A strand with backbone hydrogen bonds to offer lies beside a helix, and greasy side chains are interspersed with acidic and basic ones. A binder at this site has to cover nonpolar surface without stranding charged groups away from water. The site belongs to a DUF1652 domain-containing protein from Pseudomonas, possibly one domain of a longer chain, and the binder is a 119-residue nanobody. Nothing here is assayed: the structures and all effects on binding are a model's predictions.

Target sequence: MISPLELCQIIESAFLPTRCVCKIDGDGRMTVNLYPSQKGHASFFVDGIRVDTLSSSRVIANLVSELRLEFSKKGLPNHSMR

Starting nanobody: QVQLVESGGGLVQAGGSLRLSCAASGSSIADDELGWYRQAPGKQRELVATIDSGGNTNYADSVKGRFTISRDNAKNTVYLQMNSLKPEDTAVYYCRHRKPLLFGYANYWGQGTQVTVSS

Predicted complex (target, then binder):
């Protein structure tokens, strides 16, 4: 139902204004990169998401919730210049 | 909050040895795949070694027989023993924890530790 492009747009939009890049490879595996607005430390990414399991809007919402939780765990500020 | 702290890098002469450590806090490593990657200036980050939760290891061909990855789950730490070092091993070395989630795998990286091998 949802195209791979549309799925990536949904995921990327869920994290605005945080920069999020979602890609799906030829094997149907998704990688989501999140780039924290704080100091340019290594991006956080989740890989190996099987697109064929994302069969409903509820499952996609659960994915977004899990990604948000893991992103919140990345977060030691590398340092504030303030 | 998950933190990874690498240590053990430095300057060493060719043929020498170093041991890198990566201590984790804020999450247990017990279920994770752990790895060491390296990046020389101007080059892509490359895999050096991995060890899965069952202790199975994998090594890049360029380091087989010289490097040994190990894990100590009780100390929440992954190690890389580097022997017979060569100038081409010079790079920033990063530890990676790949943690299983409900939907895929979260990837946590250390800040890196410089290894410099002089001839």
């Amino acid at each position: 139902m949802i195209s791979p492009l549309e799925l990536c747009q949904i995921i990327e939009s869920a994290f605005l204004p945080t920069r999020c890049v979602c890609k799906i490879d030829g094997d149907g595996r998704m990688t989501v990169n999140l780039y924290p607005s704080q100091k340019g430390h290594a991006s956080f990414f989740v890989d190996g998401i099987r697109v064929d399991t994302l069969s409903s809007s509820r499952v996609i919402a659960n994915l977004v919730s899990e990604l948000r939780l893991e992103f919140s765990k990345k977060g030691l500020p590398n340092h504030s210049m303030r | 909050q998950v933190q990874l702290v690498e240590s053990g890098g430095g300057l060493v002469q060719a043929g020498g040895s170093l041991r890198l450590s990566c201590a984790a806090s804020g999450s247990s490593i017990a279920d994770d795949e752990l790895g060491w990657y390296r990046q020389a200036p101007g080059k892509q980050r490359e895999l050096v070694a991995t060890i899965d939760s069952g202790g199975n290891t994998n090594y890049a061909d360029s380091v087989k027989g010289r490097f040994t990855i190990s894990r100590d789950n009780a100390k929440n730490t992954v190690y890389l023993q580097m022997n017979s070092l060569k100038p081409e091993d010079t790079a920033v070395y990063y530890c990676r924890h790949r943690k299983p989630l409900l939907f895929g795998y979260a990837n946590y990286w250390g800040q890196g530790t410089q290894v410099t091998v002089s001839s």

Numbering runs sequentially along each chain, with no antibody scheme. At the start, the binder's CDR3 makes most of the contacts. Its Y105 and N107 pair with the backbone of target D47 and F45, while its L101 and F103 reach the helix bearing target E66 and E70. Each variant is built from the current best design, called the reference, and compared with it.

The first variant has three CDR3 mutations: L to N at position 102, Y to W at position 105 and Y to I at position 108. It ranks lower and is set aside. N102 adds a hydrogen bond to target E66, and W105 keeps the backbone pairing with target D47. I108, however, gives up the tyrosine's hydrogen bond to target E70 and its contact with F44, resting against K74 instead. That loss may outweigh the gains, which include a new bond from binder Q111 to the target G40 backbone.

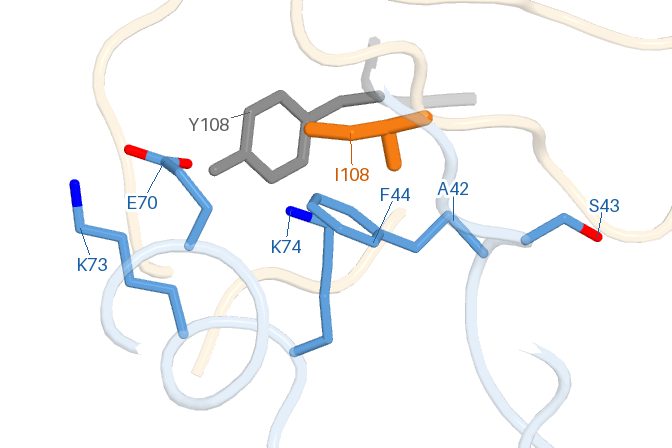
Y to I at position 108 near target F44, E70 and K74, with the old side chain gray, the new one orange and target residues blue. Each close-up shows one of several predicted models, with close polar atoms joined by dashes; the text follows the consensus of the predictions, so the two can differ.

Next come L to F at position 101, F to Y at position 103 and G to D at position 104, all in CDR3. The calculation strongly disfavors them and finds no reliable placement for the binder. In the reference, L101 lies against target V46, E66 and E70, and F103 against L54, V59, N62, L63 and E66. Extra bulk, a hydroxyl in a greasy patch or a new carboxylate near target D47 could each be responsible.

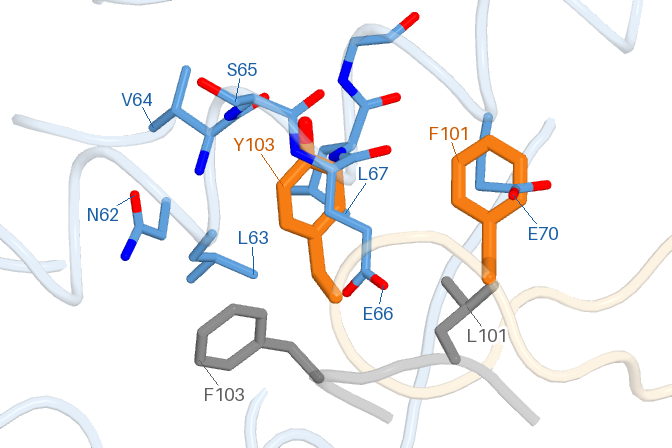
L to F at position 101 and F to Y at position 103, laid onto the reference pose beside target L63, E66, L67 and E70.

F to D at position 103, alone, has a large negative predicted effect. The complex no longer settles into a credible arrangement. Aspartate removes the ring that covers target L54, V59 and L63 and would put a negative charge near E66. This single mutation suggests that the nonpolar contact is an anchor.

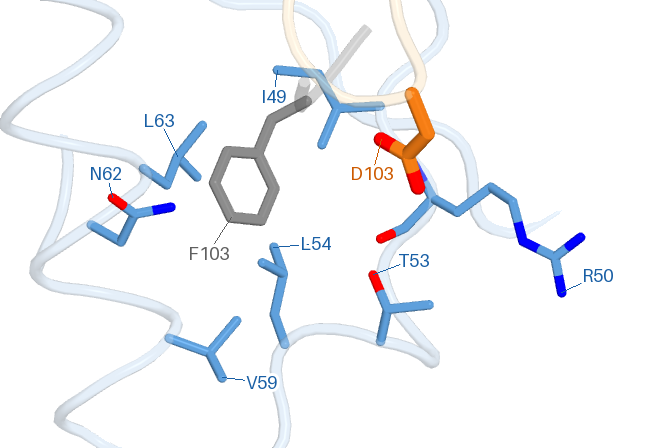
F to D at position 103, with target L54, V59, N62 and L63.

With G to P at position 104, the variant comes out far behind in the prediction, and its binding mode is uncertain. The reference glycine only grazes target residues V46 to I49, so its value probably lies in its small size or backbone freedom. Proline takes away both, between two binder residues that hold the helix and the strand.

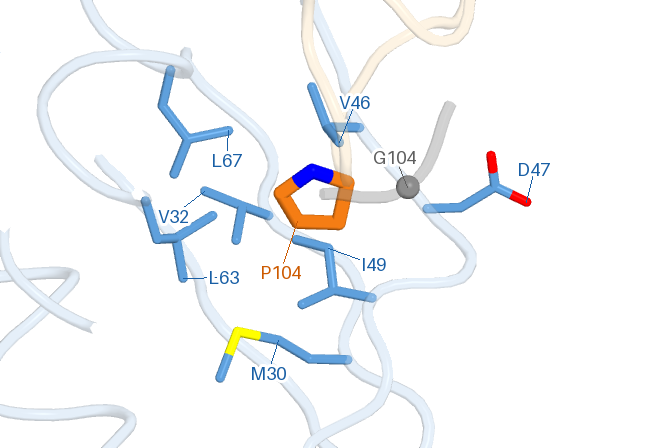
G to P at position 104, superimposed on the reference pose near target V46, D47, I49 and L63.

Another CDR3 variant combines G to A at position 104, Y to D at position 105 and Y to F at position 108. It ranks much lower, with no dependable geometry to inspect. Alanine may crowd the glycine's space, aspartate would sit close to target D47, and phenylalanine lacks the hydroxyl for bonding to target E70. These possibilities cannot be separated.

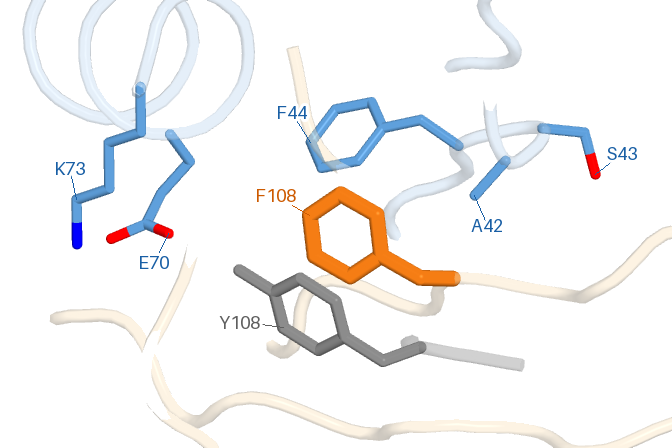
Y to F at position 108, with target F44, E70 and K73.

R to F at position 98, L to K at position 102 and F to L at position 103 are together heavily disfavored by the calculation. The binder shifts, and its salt bridge from position 98 to target D47 disappears. K102 loses the backbone hydrogen bond to target E66, while L103 retains only L63 of the patch that the ring covered. Binder N107 also loses a bond to the target F45 backbone. New contacts from binder Q1 to target F71 and K73 apparently do not compensate.

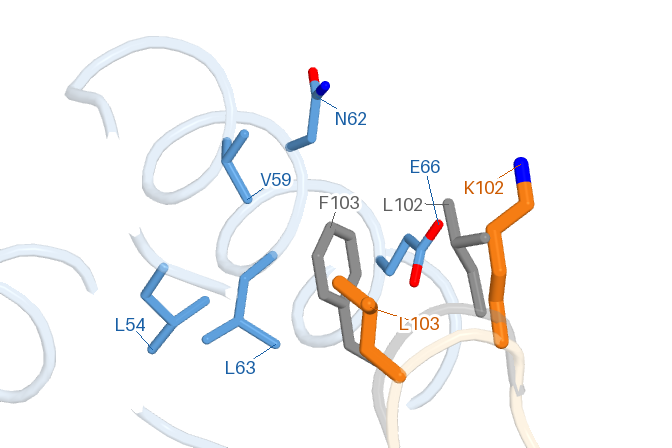
L to K at position 102 and F to L at position 103, with target L54, V59, L63 and E66.

The following variant carries L to Y at position 102, Y to F at position 105 and N to S at position 107. It ranks higher and becomes the reference. All three CDR3 positions keep their backbone hydrogen bonds, to target E66, D47 and F45 respectively. Serine gives up the asparagine's additional contacts with F45 and D47, and binder Y108 moves from target F44 toward K74. The contacts do not explain the gain, but they suggest that these positions work largely through their main chain.

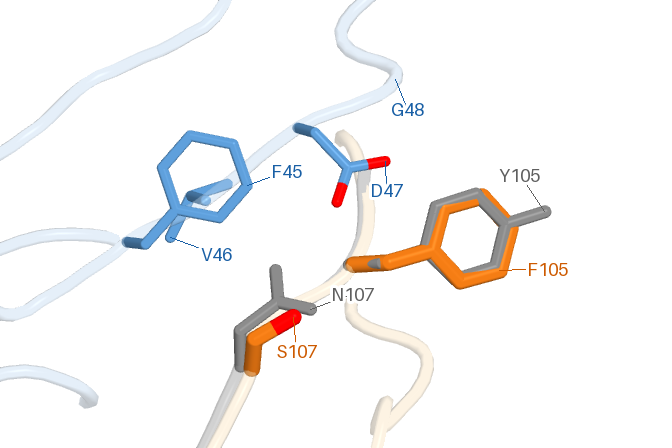
Y to F at position 105 and N to S at position 107, along target F45, V46, D47 and G48.

A to S at position 30, in CDR1, leaves the ranking essentially unchanged. Neither residue touches the target consistently, so the added hydroxyl has no evident partner there. The reference keeps its alanine.

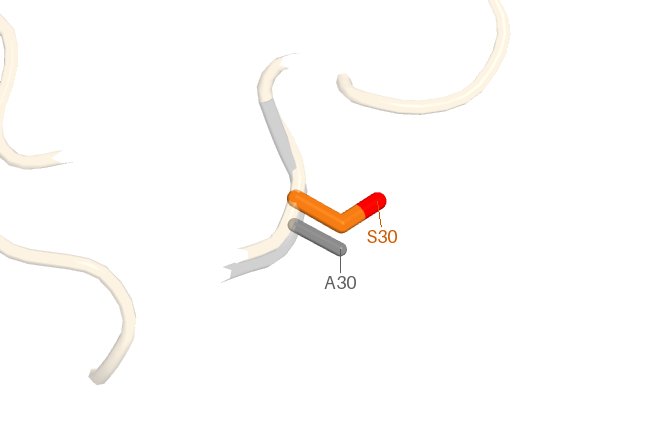
A to S at position 30, with no target residue close enough to be drawn.

N to S at position 56 in CDR2 is joined by Y to R at position 102 and F to L at position 105 in CDR3. The predicted effect is strongly negative, and the model cannot place the binder with confidence. N56 has no lasting contact in the reference, while Y102 and F105 bond to the target through their backbones. Those contacts do not account for the drop, though the new side chains might alter the loop's shape.

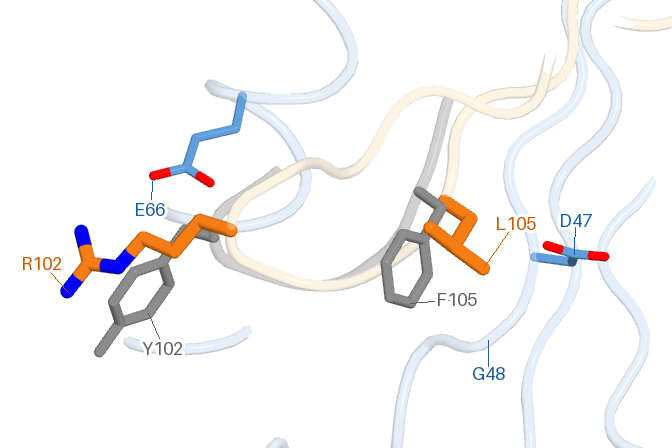
Y to R at position 102 and F to L at position 105, with target D47, G48 and E66.

Tested by itself, L to F at position 101 ranks far lower. No trustworthy complex emerges. Leucine fits between target V46 on the strand and E66 and E70 on the helix, a space that may be too tight for a rigid ring. This mutation could have been enough to sink the earlier variant that contained it.

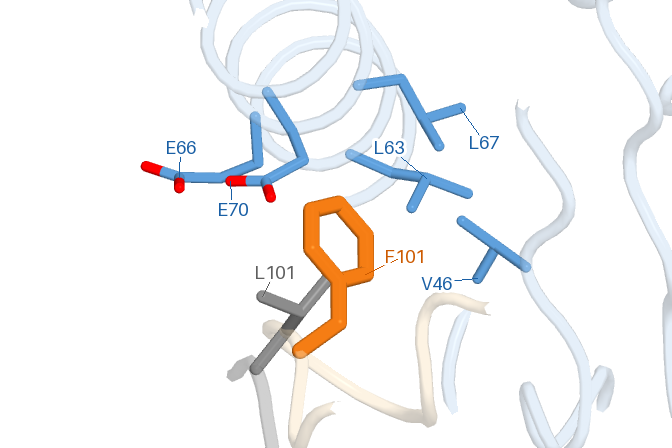
L to F at position 101, with target V46, L63, E66, L67 and E70.

S to P at position 53 in CDR2, with R to K at position 96 and P to R at position 100 in CDR3, comes out ahead in the prediction. All three are carried forward, although none of the new residues has a persistent target contact. K96 even gives up a salt bridge that R96 makes with target D47 in the outgoing reference. The gain appears at binder K99, which now leans on target E70 and forms a salt bridge with it, despite the like charge of target K73 nearby. Removing the neighboring proline may let the lysine reach, but no variant isolates this.

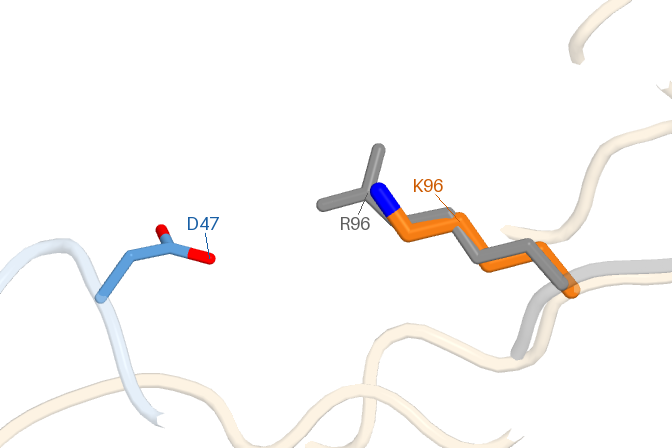
R to K at position 96, with target D47.

The next CDR3 set is R to K at position 98, K to R at position 99 and G to L at position 104. The calculation disfavors it by a wide margin and leaves the binder's position unresolved. The first two mutations preserve charge, though they could change the geometry of the salt bridges to target D47 and E70. Leucine is the more obvious suspect, since proline alone at 104 also disrupts the modelled complex.

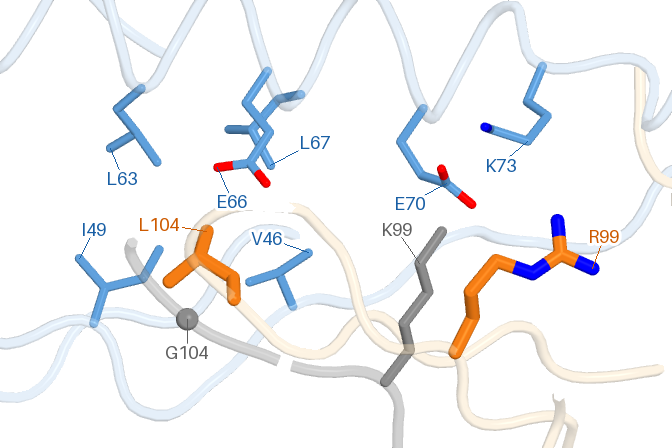
K to R at position 99 and G to L at position 104, with target V46, I49, E66, E70 and K73.

A single mutation, K to Y at position 99, falls far behind in the prediction. Tyrosine still touches target E70 and hydrogen bonds to it, but the salt bridge is gone, and binder Y108 loses its own hold on E70. Binder K96 picks up a contact with target F45. The cost probably combines the missing charge with the displacement of Y108.

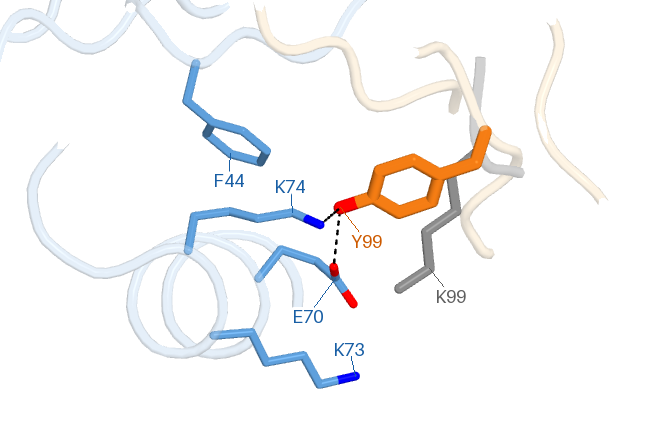
K to Y at position 99, with target F44, E70, K73 and K74.

For L to Q at position 101, A to T at position 106 and S to T at position 107, the predicted effect is large and negative. Q101 trades the leucine's nonpolar contacts for a hydrogen bond to target E70, and binder K99 loses its salt bridge to that residue. Elsewhere, contact grows: T106 reaches target V46 and E70, T107 lies against F45, and binder F103 adds V46 and L67. The additions seem not to repay the disruption around E70.

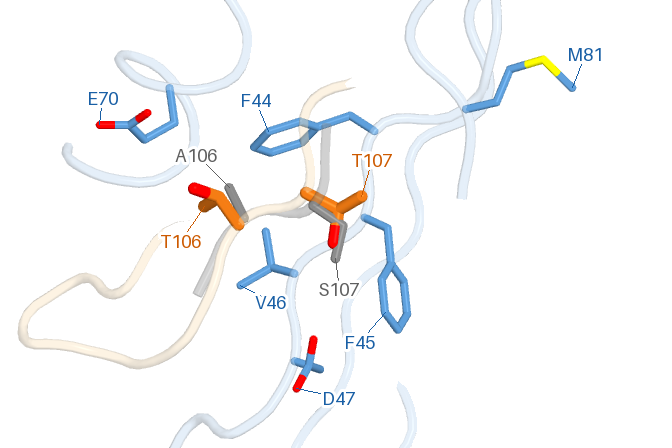
A to T at position 106 and S to T at position 107, with target F44, F45, V46 and E70.

F to R at position 105 ranks about level with the reference and is not adopted. The backbone pairing with target D47 survives, and no salt bridge forms despite the opposite charges. Tolerance of such a different side chain fits a position that contributes mainly its backbone.

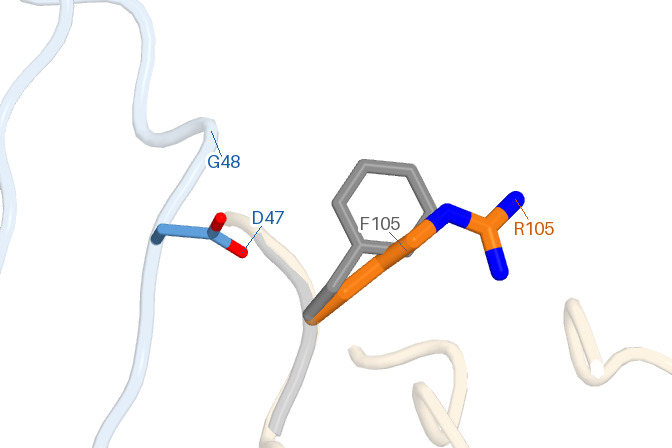
F to R at position 105, with target D47 and G48.

Three aromatic swaps in CDR3 follow: Y to W at position 102, F to Y at position 103 and Y to F at position 108. The variant ranks much lower. The binder moves, and both 102 and 103 lose their backbone hydrogen bonds to target E66. Y103 leaves target L54, V59 and N62 for V46, I49 and L67, perhaps to accommodate its hydroxyl. F108 lies against target F44 and K74 but no longer bonds to E70. No single swap can be assigned the loss.

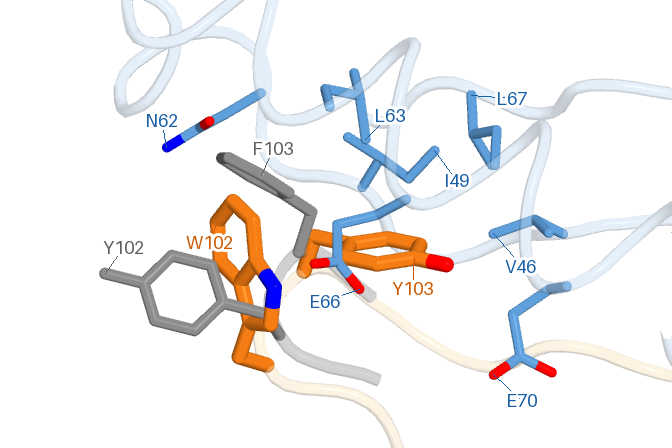
Y to W at position 102 and F to Y at position 103, with target V46, I49, L63, E66 and L67.

L to I at position 101 is favored by the calculation and becomes the reference. Isoleucine stays against target E66 and E70 but lets go of V46. Binder V2 gains contact with target K73, and binder F105 with D47, while binder K99 and Y108 keep their polar links to E70 but nestle against it less. Branching nearer the backbone, at the same volume, may seat the loop better, though the contacts alone do not settle this.

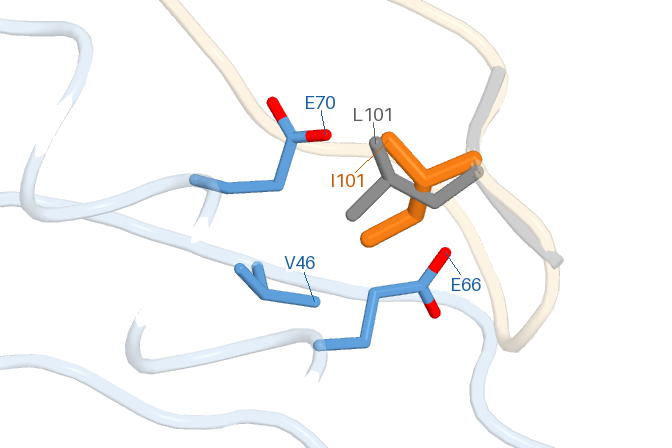
L to I at position 101, with target V46, E66 and E70.

This is the best design overall. It ranks far higher than the start, has a confidently predicted interface, and carries the new residues P53, K96, R100, I101, Y102, F105 and S107.

Final nanobody: QVQLVESGGGLVQAGGSLRLSCAASGSSIADDELGWYRQAPGKQRELVATIDPGGNTNYADSVKGRFTISRDNAKNTVYLQMNSLKPEDTAVYYCKHRKRIYFGFASYWGQGTQVTVSS

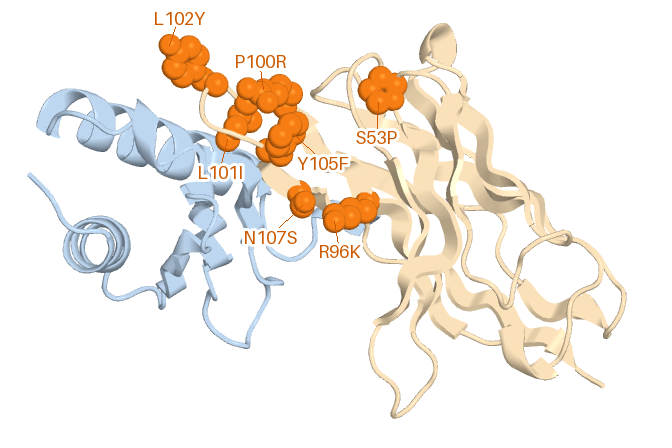
The whole final complex, with the target pale blue, the binder pale orange and side chains that differ from the start as orange spheres.

Against this target, the predictions favor a CDR3 that bridges strand and helix. Binder position 103 calls for phenylalanine over target L54, V59 and L63, position 101 for a medium aliphatic side chain, preferably isoleucine, and position 104 for glycine. Positions 105 and 107 pair with the backbone of target D47 and F45, and 102 bonds to E66 through its own backbone, so these allow some variety in side chain. A small alanine at 106 rests on target F44, and framework V2 holds the backbone of target K73.

Among polar contacts, the favored designs keep binder R98 paired with target D47, and both K99 and the Y108 hydroxyl directed at target E70. The support is most direct for K99, since 98 and 108 change only alongside other mutations. The predictions argue against an aromatic ring at 99 or 101, an acid at 103, and proline, or probably any side chain, at 104. They also give little reward for added contacts that come at the expense of the interactions around E70.